The target is an inner membrane protein from Clostridia, possibly a single domain of it.

Target sequence: MLEYKSTIKARSYLYLELKKAASLYLQGFSIDDIRQKALVENIFSLNSENRIKEIASTVSERLEALDEMLLDKLVNGNLETSKQIALYAILKTDRLFFEFMQEVYREKYLIRDYLITDKDFAIFFQRKAEQNQKVAEWKDYTFYKLKQVYKRILTEAGFVKKNKKDVEITRPLMEQELIDHLNAKGDGIYLQAMLGGI

The starting design, a 77-residue minibinder with three helices: SLYEYLASRVRAFLRRMEDGDDDFSDEENDEAAADARQFLRQYRRRNGLPGGEDEEEEDASDEEEAENVEEARRILQ

Here is the predicted structure of the unmutated complex.
Amino acid sequence: MLEYKSTIKARSYLYLELKKAASLYLQGFSIDDIRQKALVENIFSLNSENRIKEIASTVSERLEALDEMLLDKLVNGNLETSKQIALYAILKTDRLFFEFMQEVYREKYLIRDYLITDKDFAIFFQRKAEQNQKVAEWKDYTFYKLKQVYKRILTEAGFVKKNKKDVEITRPLMEQELIDHLNAKGDGIYLQAMLGGI
Amino acid sequence: SLYEYLASRVRAFLRRMEDGDDDFSDEENDEAAADARQFLRQYRRRNGLPGGEDEEEEDASDEEEAENVEEARRILQ
């Protein structure tokens, strides 16, 4: 079971970065080669070494969560499918975000309450802080950043749209081939988190 | 003054954060974090405290950013 972490960064979704890394991986570059290219060639176009290391580490974790079929569809598939695969990689690598999708997004979708509000985020984060000492130690700014990042990821992936300061659930359609693949590999729980029971 | 300028910018950010306004770009977030760090450096210098030196700033970790913002909030309350 993954530990809770708040390291999901300001470049939260990193769709273009993940897609670039996946493309290099499919060309035969190793994960280590890609990390080296990030540091030496600045392939993610960042302005500090610490930032490069953070983004490269995050992108590498997400890349490692994807099998070859998923990598191919991320790079060569249609935009919606590609974005859904990038979201799946986040679900596989960030426990708190996965639990938000399962406990808030999925649950609200199932009861047809399509608006996710600041109160929904506050209740979720408070519940997790009450259940886990590591989360309880986090500062108000950390939860503020997590809320901002969750909204941004879901908006960019096409899973919500902005509704004033709230976000409204806009569940996308998923290709049957992707659904079948995730079920066959035993990742149905991530599929349920994204699609609410398909 | 630089101190009052930075204090004003950090107060504006803190008000938006408290109001739940999270429509900041990555650049705006980076700027707010830098403002908080600069504000703390000026506050420490002004009050004769350690950590007020004009040193080249290294990138703050996410945890350092959170601590800087929280400390700035305490000072500006």

The site centers on a target helix that carries two tyrosines, Y141 and Y144, along with Q148 and the basic residues K145, K147, K151 and R152. Target loops supply K9 and K139. The binder covers the tyrosines with F13, M17, A66 and V69, and meets the positive charges with acidic residues including D22, D23, D26, D62 and E65. All structures and effects on binding here are computed, not measured.

## Round 1: M17R, D21L, N29E, E70D

Together, M17R, D21L, N29E and E70D leave predicted affinity about level. In helix 1, R17 keeps methionine's contact with target Y144 but not Y141, and loop residue 21 loses its backbone hydrogen bond to Y144. In helix 2, E29 trades a hydrogen bond to target Q148 for a salt bridge with K145, while D70 in helix 3 hydrogen-bonds to the target backbone at D140 and Y141. Gains and losses may cancel, and the starting design stays.

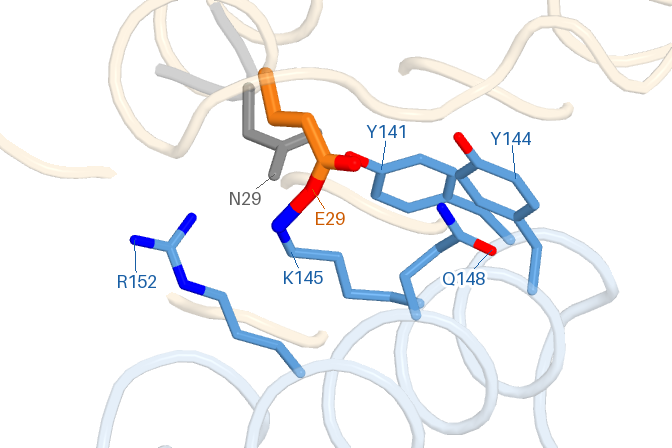
N29E near target Y141, K145 and Q148, with the old side chain gray, the new one orange and target residues blue. The close-ups each come from a single predicted structure, whose polar contacts are dashed; the discussion ignores those that don't recur across predictions.

## Round 2: E64Q

E64Q, in helix 3, is computed to be favorable and is carried forward. Neither side chain makes lasting contact with the target, so any effect appears indirect. Binder E65 gains a hydrogen bond to target Y141, and D59 leaves target N50. Removing one charge from a very acidic stretch may ease repulsion within the binder.

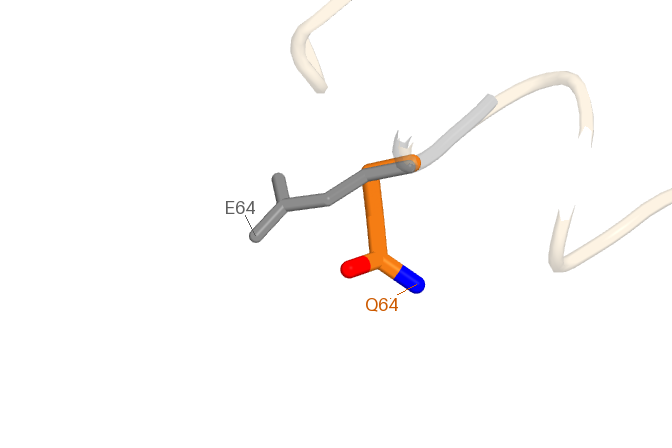
E64Q, with no target residue near enough to draw.

## Round 3: E70D

With E70D alone, predicted affinity is lower than for the best design so far. Both acids rest against target K139, so that contact does not explain the drop. Elsewhere, binder E65 loses its bond to target Y141, and D62 leaves target T7 and sits near the like charge of target E54. The shorter side chain may shift how helix 3 sits, and E70 stays.

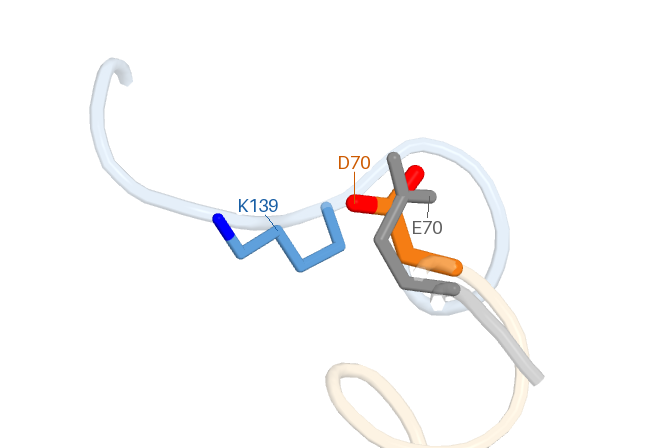
E70D beside target K139.

## Round 4: N29E, E65N

The calculation strongly disfavors N29E with E65N. Beforehand, N29 hydrogen-bonds to target Q148, and E65 engages target K9 and Y141. The variant cannot be placed reliably and is dropped. N29E was tolerated in round 1, which casts suspicion on losing the charge at 65, though neither mutation is isolated.

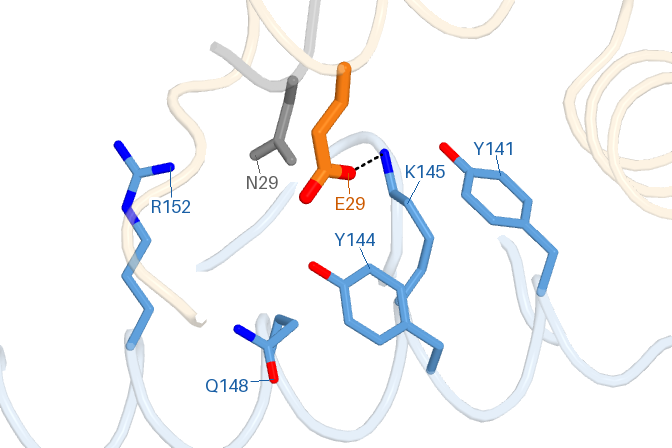
N29E with target Y141, Y144, K145, Q148 and R152.

## Round 5: D22E, D62S, E63L, A66I

D22E, D62S, E63L and A66I are computed to be unfavorable as a set and are not kept. Loop residue D22 had bridged target K147 and K151. In helix 3, D62 lay against target T7 and K9, E63 grazed S6, and A66 fitted against K139 and Y141. Larger side chains at 22 and 66 could crowd these fits, but the new binding mode is too uncertain to tell.

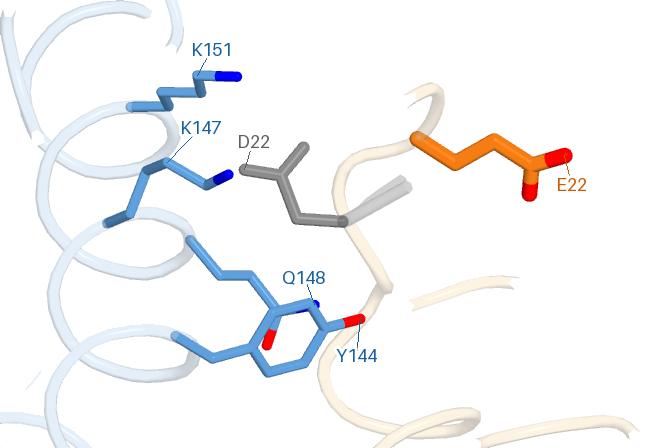
D22E, laid onto the earlier design's pose, with target Y144, K147, Q148 and K151.

## Round 6: D21N, D62E, V69L, R73D

Predicted affinity is far lower with D21N, D62E, V69L and R73D, and all are discarded. No dependable arrangement emerges. D21 and D62 had made backbone-mediated hydrogen bonds with target Y144 and A10, and V69 had touched Y141. R73D reverses a helix 3 charge that paired with target D140, so repulsion is one plausible contributor.

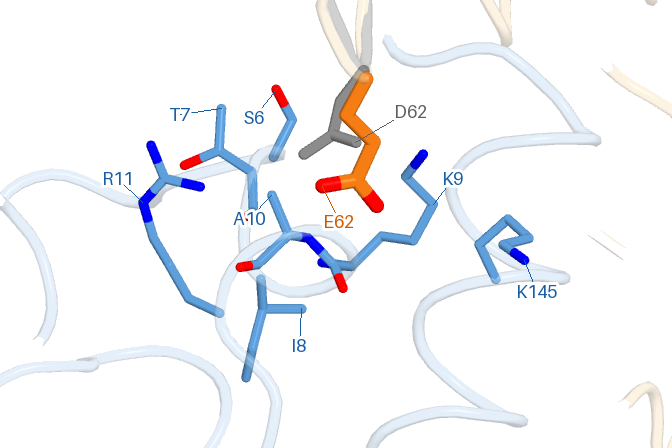
D62E, overlaid on the earlier pose, with target S6 through R11 and K145.

## Round 7: F13Y, F24H, E63R, E67R

F13Y, F24H, E63R and E67R are strongly disfavored by the calculation and set aside. Both phenylalanines had rested on target Y144, F13 also on Y141, and their replacements are more polar. The arginines add positive charge to helix 3 near a lysine-rich surface. Either change could hurt, but the variant's contacts are unresolved.

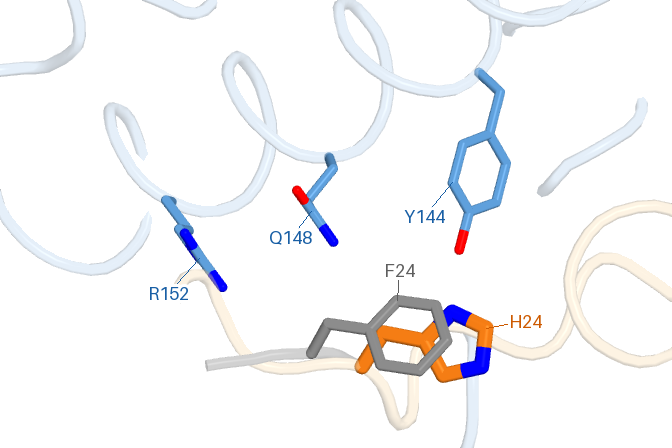
F24H, superimposed on the earlier pose, with target Y144, Q148 and R152.

## Round 8: V10I

V10I, in helix 1, lowers predicted affinity, so valine stays. V10 has no persistent contact with the target, and the variant's placement is uncertain, so contacts offer no explanation. The extra carbon may disturb the binder's own packing.

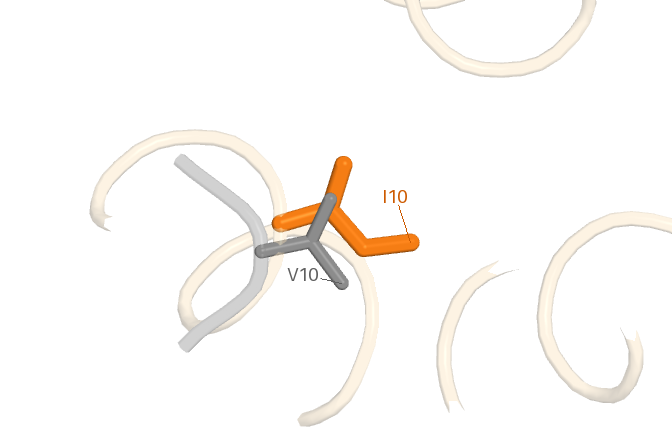
V10I, with no target residue within drawing distance.

## Round 9: F24Q

The loop mutation F24Q is computed to be unfavorable and is not adopted. Glutamine keeps the backbone hydrogen bond to target R152 and replaces the ring's packing against Y144 with hydrogen bonds to Y144 and Q148. Binder D62 again leaves target T7 and lies near E54. New hydrogen bonds need not be a gain, since a polar side chain must give up water to form them.

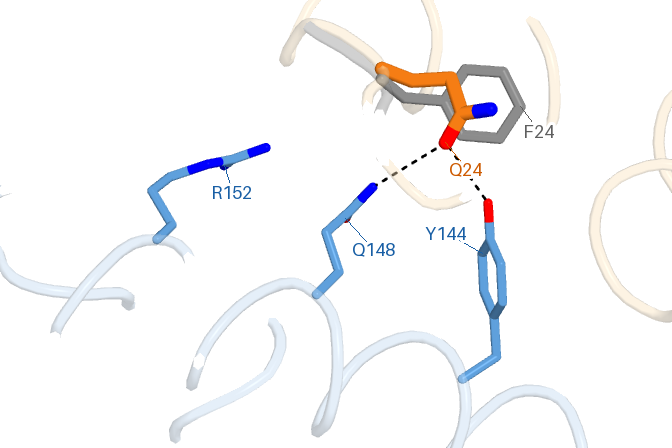
F24Q among target Y144, Q148 and R152.

## Round 10: S25D, S61D, A66E, E70D

S25D, S61D, A66E and E70D give much lower predicted affinity, and none is retained. The two loop serines had only brushed target R152 and E54, whereas A66 sat against K139 and Y141. A charged side chain may fit poorly in alanine's place, and D61 may repel target E54. Without a trustworthy model of the complex, both remain conjecture.

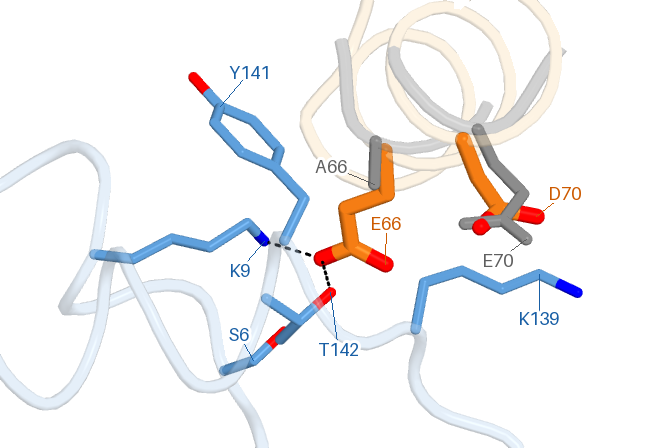
A66E and E70D with target K9, K139, Y141 and T142.

## Round 11: G20A, D22N, D23L, A66L

G20A, D22N, D23L and A66L are computed to be highly unfavorable, leaving the best design so far unchanged. The variant has no well-defined position on the target. It lacks the loop acids that paired with target K147, K151 and K162, a likely cost. Losing a flexible glycine and adding bulk beside target Y141 may also matter.

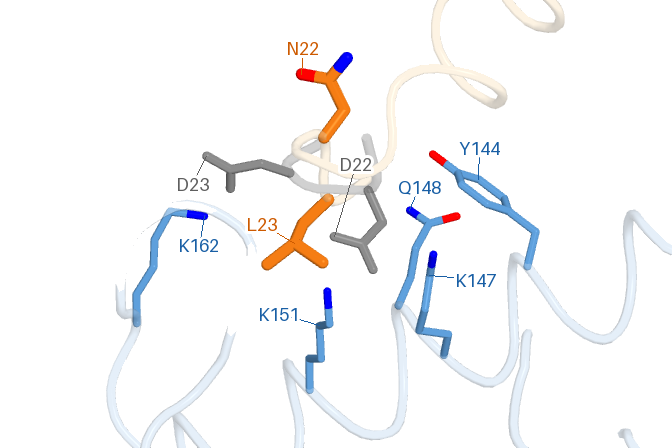
D22N and D23L with target Y144, K147, Q148, K151 and K162.

## Round 12: F24I, D59E

F24I with D59E is favored by the calculation, and both join E64Q. I24 keeps the backbone bond to target R152 but gives up packing against Y144, so that contact appears dispensable. Loop residue D59 only skimmed target S48 and R51, while the longer E59 reaches K9 to form a salt bridge. The gain cannot be assigned to either mutation alone.

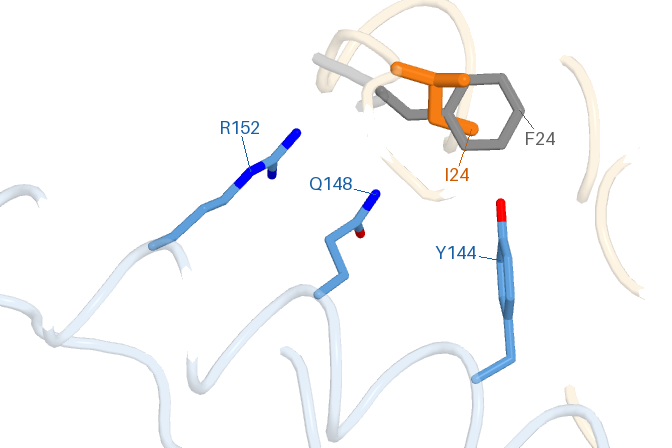
F24I near target Y144, Q148 and R152.

## Round 13: I24N, E65V

Predicted affinity falls sharply with I24N and E65V, and neither is kept. N24 adds a hydrogen bond to target Y144, as glutamine did. V65 still touches target Y141 but cannot hydrogen-bond to it or pair with K9. Binder E59 also loses K9, and D62 loses its contact with target T7 and backbone bond to I8. A looser hold on this target loop and a polar residue at 24 may both contribute.

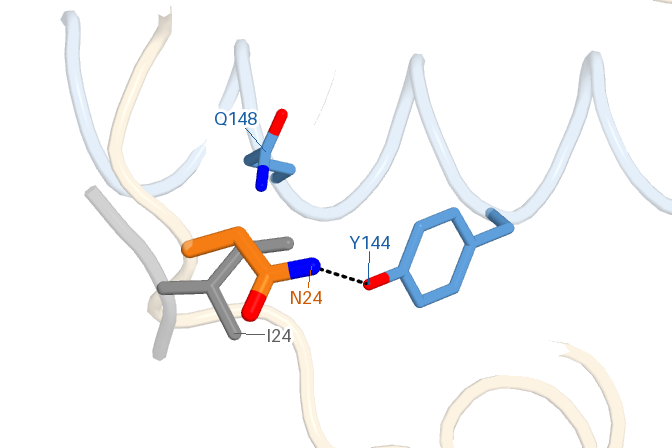
I24N beside target Y144 and Q148.

## Round 14: N47H, E59D, S61T, E65L

The calculation heavily disfavors N47H, E59D, S61T and E65L, so the round 12 design stands. Positions 47, in helix 2, and 61 have no stable target contact before or after. D59 exchanges target K9 for S48 and N50, and L65 loses both K9 and Y141. Binder F13 and D22 also lose packing against target Y144, suggesting a disturbance across the interface.

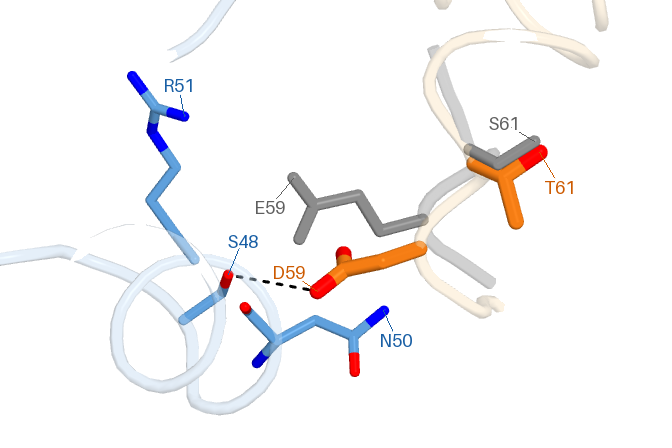
E59D and S61T, with the old binder laid onto the new pose, near target S48, N50 and R51.

## Round 15: A7G, A33V, D54T, A60L

Predicted affinity is higher with A7G, A33V, D54T and A60L, and all are kept. None of the original residues had a steady hold on the target. Now V33 in helix 2 reaches target Y141 and loop residue L60 grazes K9, while G7 and T54 remain unengaged. Binder N29 switches its hydrogen bond from target Q148 to Y141, as E65 loses its bond to Y141 and E59 its bridge to K9. Fuller enclosure of the tyrosine is a plausible reason, though A33V is not tested alone.

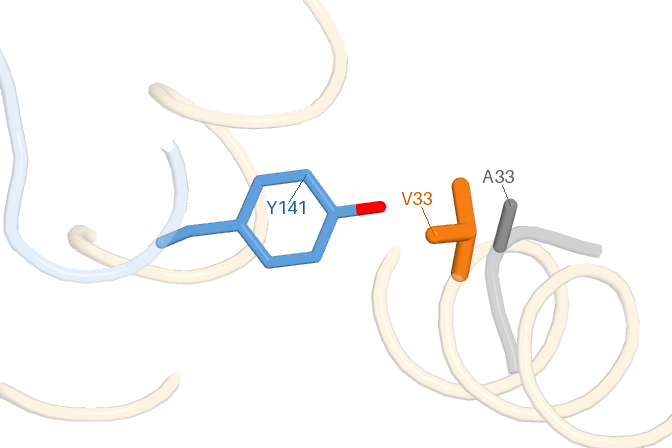
A33V beside target Y141.

## The resulting design

The round 15 design is the best overall, with far higher predicted affinity than the start and a confidently modelled interface. It carries A7G, F24I, A33V, D54T, D59E, A60L and E64Q.

Final sequence: SLYEYLGSRVRAFLRRMEDGDDDISDEENDEAVADARQFLRQYRRRNGLPGGETEEEEELSDEQEAENVEEARRILQ

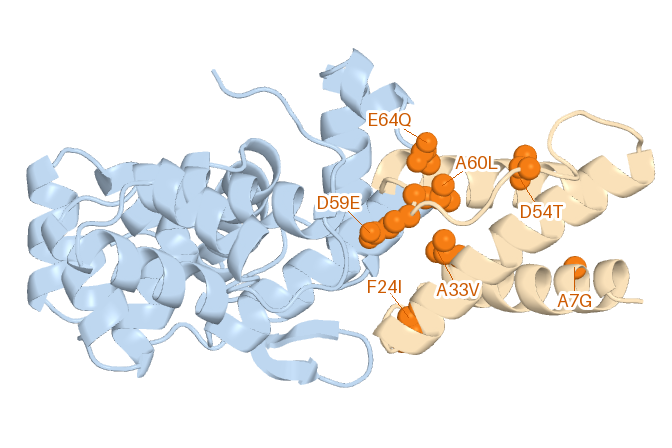
The final complex, with the target pale blue, the binder pale orange and side chains that differ from the start as orange spheres.

## What the target wants

The predictions favor a nonpolar cover for target Y141 and Y144, built from binder F13, M17, V33, V69 and a small A66. Around it they favor well-placed acids: D22 for target K147 and K151, D23 for K162, D26 for R152, E65 for K9, and E67 for K139. D62 holds the target backbone at I8 and K9. Glutamate is preferred to aspartate at binder position 70, neutral glutamine to glutamate at 64, and a nonpolar side chain appears to suit 24.

The single mutations the predictions argue against are V10I, F24Q and E70D. Every set that replaces D22, D62 or E65, or enlarges A66, is also disfavored, as are those reversing charges in helix 3, although none of those changes is isolated.